A binder for this site on a vertebrate MADS-box domain-containing protein must match several kinds of chemistry at once. A short helix presents leucines and a tyrosine among polar and acidic side chains, a patch of strand beside it is hydrophobic, and the loop that follows exposes backbone groups for hydrogen bonding. The problem is to cover the nonpolar surface without leaving polar groups buried and unpaired.

Target sequence: MGRKKIQISRIVDQRNRQVTFTKRKFGLMKKAYELSVLCDCEIALIIFNSTNRLFQYASTDMDKVLLKYTEYSEPHESRTNTDILEVERFHQLSFEFLRL

Starting nanobody: QVQLQESGGGLVQPGGSLRLSCAASGRTDNIIHMSWFRQAPGKEREFVAVAYPLIGKTFYADSVQGRFTVSRDDAKNTVYLQMNSLKPEDTAVYYCAIPRGSSSGYAYTYWGQGTQVTVSA

Backbone model:
């Protein structure tokens, strides 16, 4: 961690965007693997890239995880990009407040 | 907010067919999938069928595999369940359901009111 802070916005250069996608997709799948093993949970990731090509990861089997998701009927946490940005804004404001 | 309404249930003889519909209304943009469940008297609600068209996957409960077919009409925000070769054990109230995220970071399962299917001589 402790790496350079970058601004999260759309990468304009198509070559750089593709390189970044490949690296971050692998890193995401590796983190999903680590979470599934360390915390004994089932994970599925479904990724459509900017040209609608599908990439996926499943800790066990994609069909099994999707079926389990479909049968699940209880309220549960659900996050979107908007939710993530609002949490980050709240943490930043709270951090600034605490420094005062 | 989304509302789901099932229709097409009824009384049918063994070996017969029925086609159920589930129409979605209200905030229906970005409906990705709707699933079918059923509940027989004295039993827990059980999964029947779902289609995930964008990834080309369709799932059926073992008890209905080969007899039931799910399809959808995106223009009408409607999902169908074609039920063929019906058996008395298919008798149940059939529900459609849709999981839906909310702006509060929480997802719900929205259920329809159900439509009764009865298979008997």

Residues are numbered sequentially along each chain, not by an antibody scheme. All structures here are models, and all outcomes are predictions drawn from them rather than measurements.

Initially, the binder's CDR2 and neighbouring framework lie against the target helix around Leu66 and Thr70, while CDR3 runs along the target loop from Ser73 to Ser78. Each mutant is made from, and compared with, the best design so far, called the incumbent.

## Mutant 1: Pro99→Asn and Tyr108→Phe

Together, Pro99→Asn and Tyr108→Phe in CDR3 seem to help predicted binding greatly. Pro99 only grazes target Tyr69, whereas the asparagine packs against it and uses its amide to form a hydrogen bond. Tyr108 has no steady partner, but the phenylalanine rests on the nonpolar ring of target Pro75. Nearby, binder Tyr52 gains a hydrogen bond to the backbone of target Leu66. Either replacement could account for the gain, and both are carried forward.

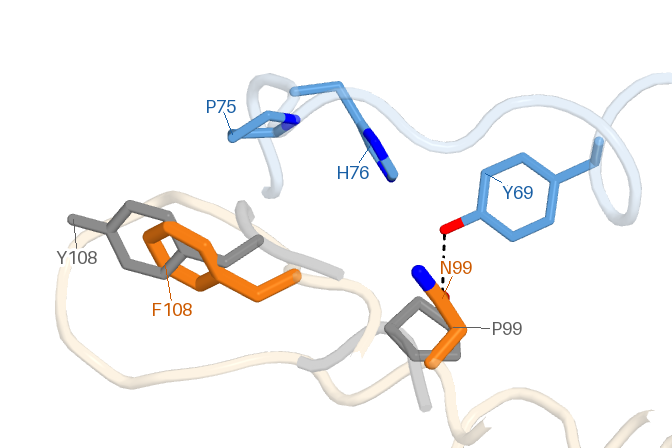
Pro99→Asn and Tyr108→Phe with target Tyr69, Pro75 and His76; old side chains are gray, new ones orange and target residues blue. Each close-up shows one of several predicted models, with close polar atoms joined by dashes; the text follows the consensus of the predictions, so the two can differ.

## Mutant 2: Val50→Ile

With Val50→Ile in CDR2, the binder is predicted to be far looser than the incumbent. Val50 packs against target Thr70, and the mutant yields no reliable pose. Isoleucine adds just one carbon, so there may be little room to spare here. Valine stays.

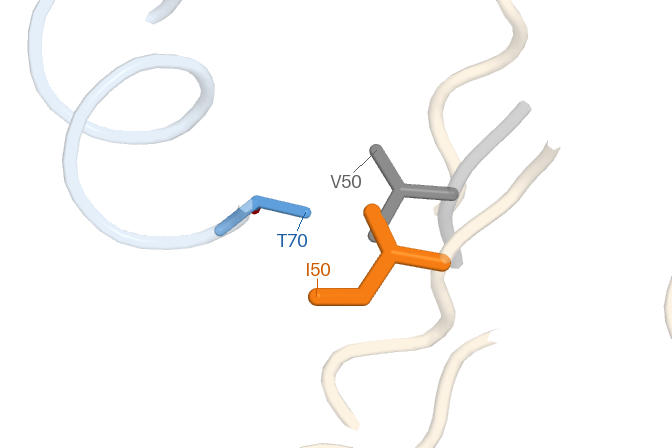
Val50→Ile beside target Thr70.

## Mutant 3: Tyr52→Trp and Tyr106→Arg

Compared with the incumbent, the binder carrying Tyr52→Trp and Tyr106→Arg shows a loss of predicted affinity. In CDR2, Tyr52 packs on target Leu66 and Tyr69 and hydrogen-bonds to Thr70 and the helix backbone; tryptophan keeps only the packing. In CDR3, Tyr106 lies across target Pro75, His76 and Glu77, which the flexible arginine merely brushes, despite its potential attraction to glutamate. Either loss may matter, and neither replacement is kept.

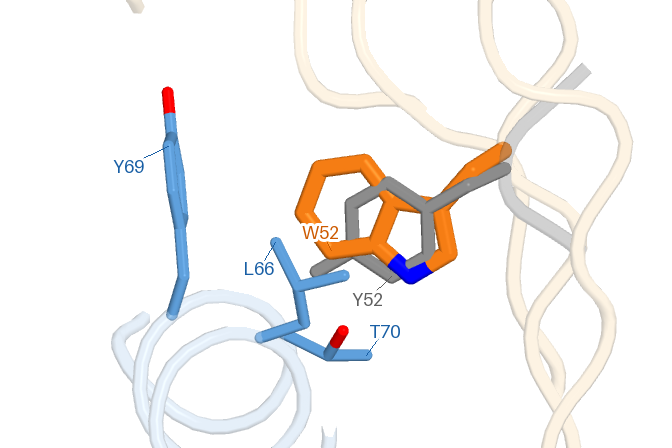
Tyr52→Trp with target Leu66, Tyr69 and Thr70.

## Mutant 4: Tyr52→Trp and Gly101→Gln

Pairing Tyr52→Trp with Gly101→Gln is roughly affinity-neutral in the model. Tryptophan again gives up the tyrosine's hydrogen bonds. In CDR3, Gly101 hardly reaches target Ser78, but glutamine hydrogen-bonds to its side chain and backbone and packs against it and Thr80. These gains may offset a cost at position 52, or both replacements may matter little. The incumbent stands.

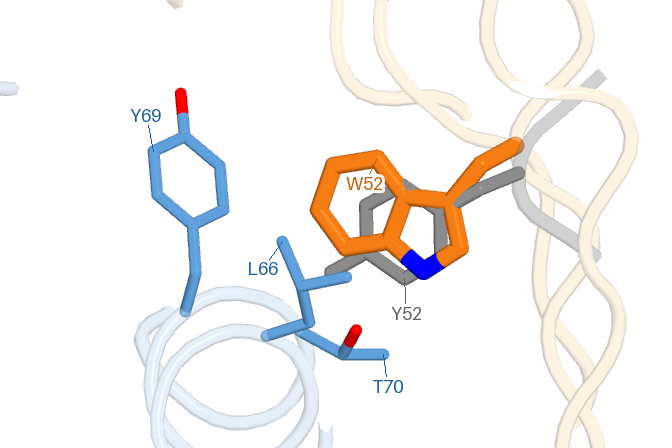
Tyr52→Trp against the target helix at Leu66, Tyr69 and Thr70.

## Mutant 5: Tyr106→Met

Introducing Tyr106→Met leaves predicted affinity about where it was. Methionine keeps the packing on target Pro75 and His76 and lets go of Glu77. This suggests that nonpolar cover of the proline and histidine is enough, with no need for a ring. Without a gain, tyrosine remains.

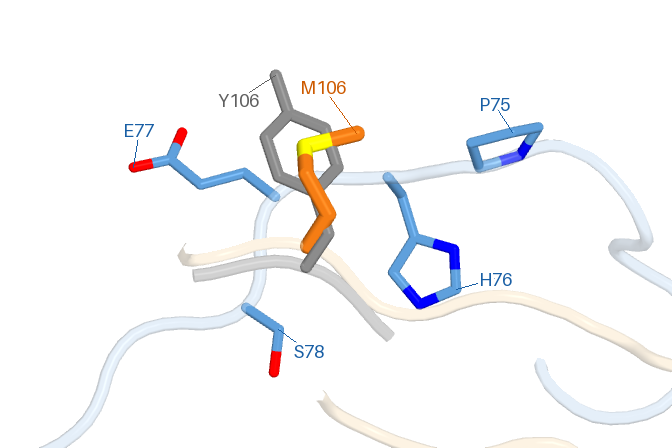
Tyr106→Met along target Pro75, His76, Glu77 and Ser78.

## Mutant 6: Ala107→His

Ala107→His in CDR3 seems to hurt predicted binding severely. Ala107 packs on target His76, and their backbones share a hydrogen bond; with histidine, no dependable complex emerges. Backbone pairing holds chains close together, so an imidazole may not fit where a methyl group does. Alanine is retained.

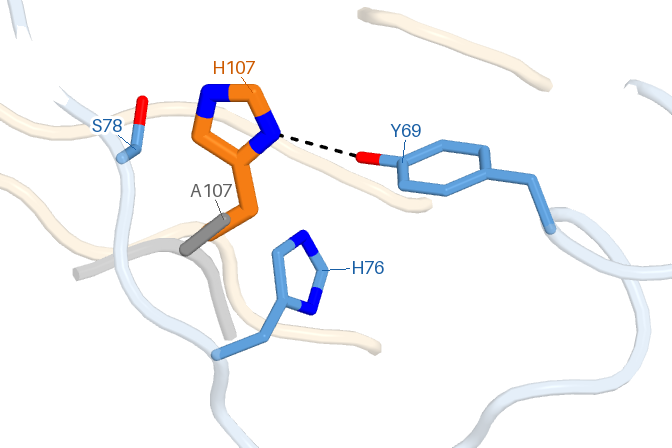
Ala107→His near target Tyr69, His76 and Ser78.

## Mutant 7: Phe59→Lys and Asn99→Val

A binder bearing Phe59→Lys and Asn99→Val is expected to be much looser than the incumbent. Phe59, in CDR2, covers target Asp63, Leu66 and Leu67, while Asn99 hydrogen-bonds to target Tyr69. The mutant has no trustworthy pose. A charge next to the leucines and the removal of the amide are both plausible causes, and the pair is discarded.

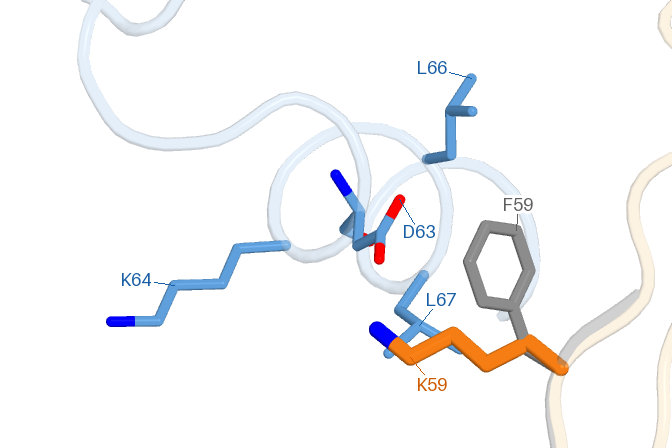
Phe59→Lys, laid onto the earlier design's pose, with target Asp63, Lys64, Leu66 and Leu67.

## Mutant 8: Lys57→Arg and Phe59→Lys

Relative to the incumbent, the mutant with Lys57→Arg and Phe59→Lys shows a large loss of computed affinity. Lys57, also in CDR2, forms a salt bridge with target Asp63, which arginine could in principle preserve, yet again no pose is reliable. Suspicion falls on Lys59, shared with the previous mutant, although it is not tested alone. Neither replacement is adopted.

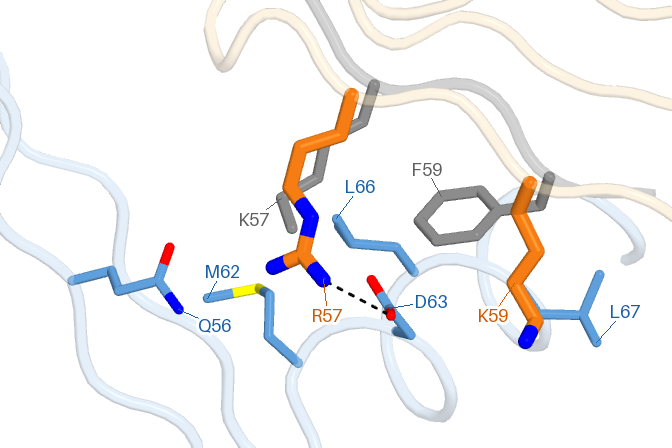
Lys57→Arg and Phe59→Lys near target Gln56, Met62, Asp63, Leu66 and Leu67.

## Mutant 9: Gly101→Pro and Thr109→Lys

The combination of Gly101→Pro and Thr109→Lys in CDR3 is predicted to enhance affinity. In the incumbent, Thr109 only skims target Tyr72 and Ser73. The longer lysine packs on Ser73 and hydrogen-bonds to the backbone of target Thr70, near the helix end, where carbonyls favor a positive partner. Proline, like glycine, scarcely meets target Ser78, though it may stiffen the loop. Binder Asn99 loses its packing on target Tyr69. Both replacements enter the incumbent, their shares of the gain unresolved.

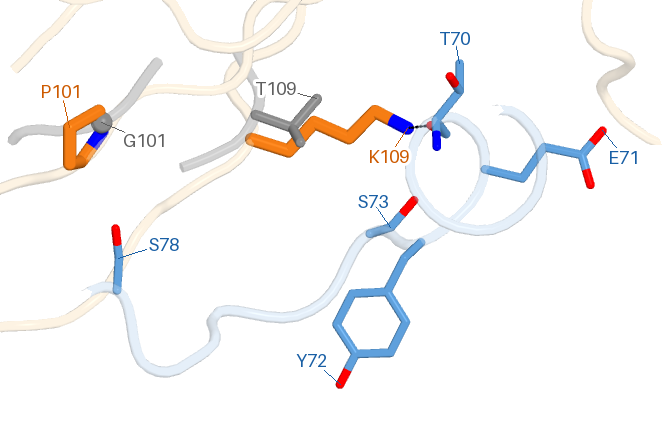
Thr109→Lys and Gly101→Pro with target Thr70, Glu71, Tyr72, Ser73 and Ser78.

## Mutant 10: His33→Asn

Introducing His33→Asn into CDR1 raises predicted affinity. Histidine packs on target Tyr69 and Thr70, which the smaller asparagine only grazes. Binder Asn99 trades its hydrogen bond to target Tyr69 for packing, and binder Tyr52 loses its bond to the backbone of target Thr70. These contacts do not explain the gain, though relief of crowding is possible. This mutant becomes the incumbent.

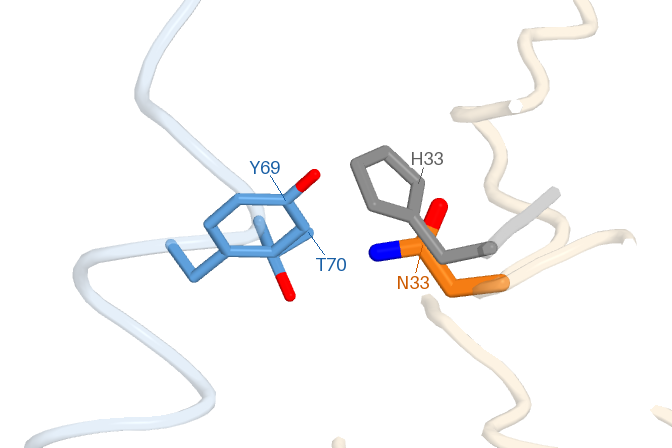
His33→Asn beside target Tyr69 and Thr70.

## Mutant 11: Val50→Ala and Tyr52→Phe

Val50→Ala with Tyr52→Phe seems to hurt modelled binding. Alanine still packs on target Thr70, and phenylalanine on target Leu66 and Tyr69. Without the hydroxyl, however, position 52 no longer hydrogen-bonds to Thr70 or the Leu66 backbone, although binder Asn33 picks up a bond to Thr70. The missing hydroxyl, the smaller side chain at 50, or both may be responsible. The incumbent is unchanged.

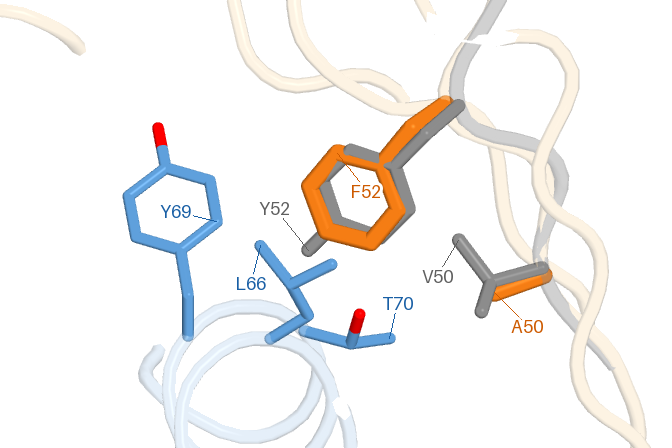
Tyr52→Phe and Val50→Ala with target Leu66, Tyr69 and Thr70.

## Mutant 12: Tyr52→Arg

With Tyr52→Arg, the binder is predicted to be far looser than the incumbent. Arginine keeps the hydrogen bonds to target Thr70 and the Leu66 backbone but no longer packs on target Tyr69. Binder Asn33 gains contacts, while binder Lys57 loses its salt bridge and Phe59 leaves target Leu66. Hydrogen bonding apparently cannot make up for the ring, and arginine is rejected.

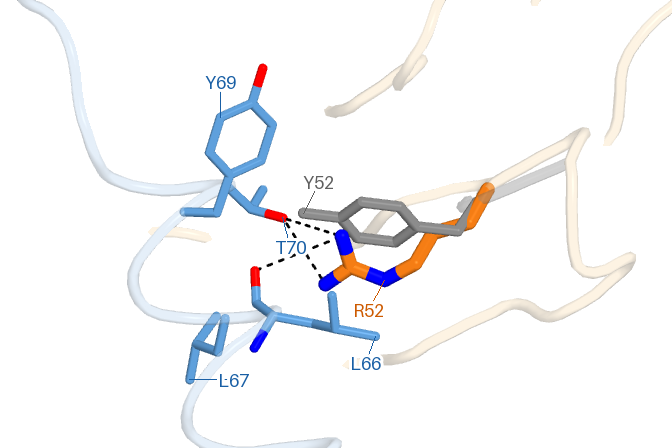
Tyr52→Arg among target Leu66, Leu67, Tyr69 and Thr70.

## Mutant 13: Phe59→Val and Pro101→Asn

Against the incumbent, the binder carrying Phe59→Val and Pro101→Asn shows a steep drop in predicted affinity. Valine retains contact with target Asp63 but falls short of Leu66 and Leu67. Asparagine adds a hydrogen bond to target Ser78, which proline hardly touches. Uncovering the leucines is the likelier cause, but a less rigid CDR3 could contribute. Neither replacement is kept.

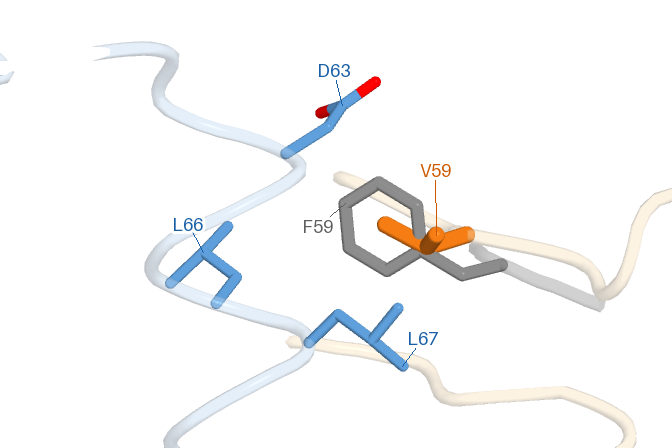
Phe59→Val with target Asp63, Leu66 and Leu67.

## Mutant 14: Lys109→Thr

The reversion Lys109→Thr is an affinity-reducing change in the model. Threonine loses the hydrogen bond to the backbone of target Thr70 and only brushes Tyr72 and Ser73. Binder Asn99 regains its bond to target Tyr69, evidently without compensating. Because Pro101 is still present, this mutant isolates a contribution from the lysine, which stays.

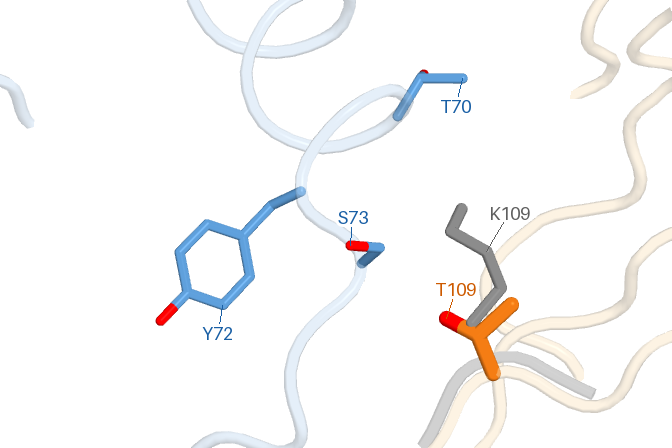
Lys109→Thr near target Thr70, Tyr72 and Ser73.

## Mutant 15: Val50→Pro

Introducing Val50→Pro sharply lowers predicted affinity. Valine's packing on target Thr70 gives way to a complex that cannot be placed with confidence. Proline lacks a backbone amide hydrogen and may distort the strand leading into the CDR2 loop. Valine is retained.

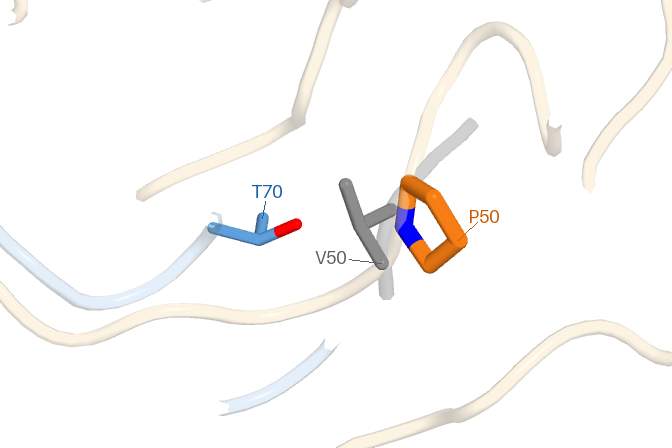
Val50→Pro next to target Thr70.

## Mutant 16: Tyr52→Asn

Tyr52→Asn seems to do great harm to predicted binding, and no credible pose results. Asparagine can form hydrogen bonds, but it is probably too short to reach target Thr70 and the Leu66 backbone as tyrosine does, and it offers target Tyr69 no ring. It is not adopted.

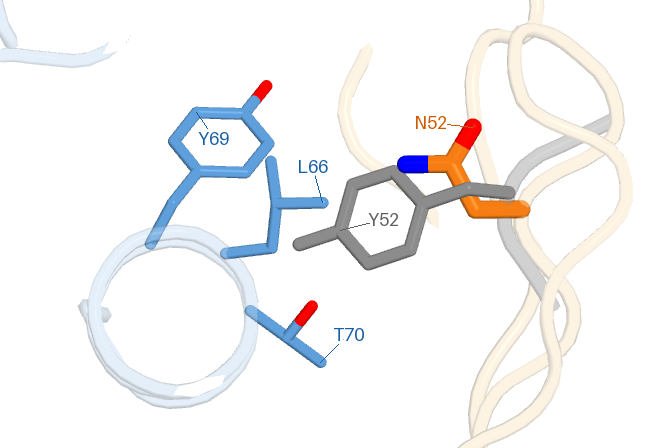
Tyr52→Asn with target Leu66, Tyr69 and Thr70.

## Mutant 17: Tyr52→Ile

The Tyr52→Ile binder is expected to be much looser than the incumbent. Isoleucine packs on target Leu66 but forfeits Tyr69 and the hydrogen bonds, and binder Phe59 slips off target Leu67. Hydrophobicity alone appears insufficient, so tyrosine stays.

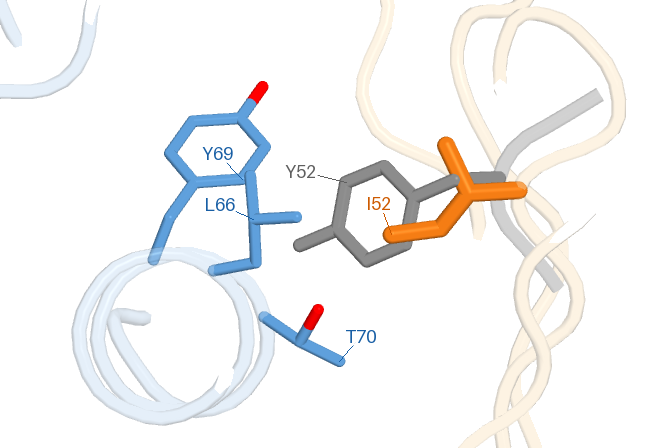
Tyr52→Ile facing target Leu66, Tyr69 and Thr70.

## Mutant 18: Phe59→Tyr

Compared with the incumbent, the binder carrying Phe59→Tyr shows essentially no change in predicted affinity. The ring still covers target Asp63, Leu66 and Leu67, and the new hydroxyl hydrogen-bonds to Asp63. That bond may only repay the cost of displacing water. Phenylalanine remains.

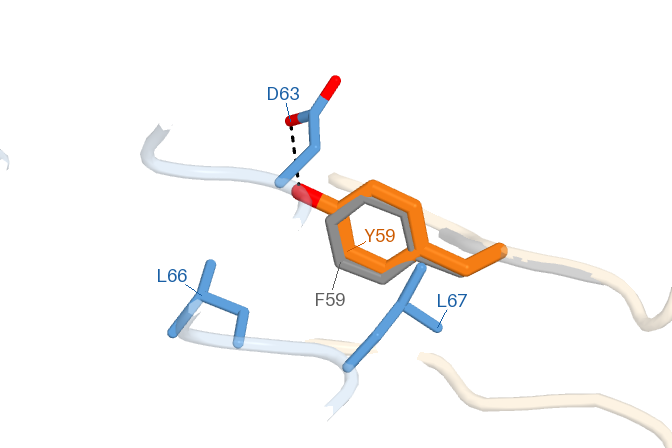
Phe59→Tyr with target Asp63, Leu66 and Leu67.

## What the target asks of a binder

The best design overall is mutant 10, which carries His33→Asn, Pro99→Asn, Gly101→Pro, Tyr108→Phe and Thr109→Lys. Its modelled interface is confident, and it is predicted to bind far better than the starting nanobody.

Final sequence: QVQLQESGGGLVQPGGSLRLSCAASGRTDNIINMSWFRQAPGKEREFVAVAYPLIGKTFYADSVQGRFTVSRDDAKNTVYLQMNSLKPEDTAVYYCAINRPSSSGYAFKYWGQGTQVTVSA

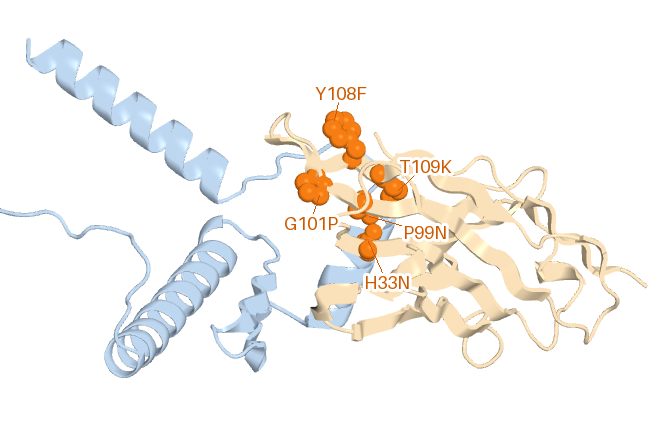
The final complex, with the target pale blue, the binder pale orange and side chains that differ from the start as orange spheres.

Along the target helix, the predictions favor aromatic cover with well-placed polar groups. Binder position 52 does best as tyrosine, whose ring meets target Leu66 and Tyr69 while its hydroxyl reaches Thr70 and the helix backbone. Position 59 accepts phenylalanine or tyrosine over the target leucines, position 50 suits valine, and position 33 prefers asparagine to histidine. Lysine at 109 is favored for reaching the backbone of target Thr70. The model also retains binder Lys57 paired with target Asp63, Phe47 on the helix, and Leu54 and Ile55 on the hydrophobic strand patch, though their individual worth is untested.

Along the target loop, the favored design pairs the backbones of binder Gly105 and Ala107 with target Ser78 and His76, and covers target Pro75 with tyrosine or methionine at 106. Binder Phe108 on that proline and Asn99 on target Tyr69 are favored as a pair.

The predictions argue against extra bulk at 50 or 107, proline at 50 and nonaromatic residues at 52, and less directly against lysine or valine at 59. They also discourage adding a hydrogen bond at the expense of close-fitting nonpolar contact.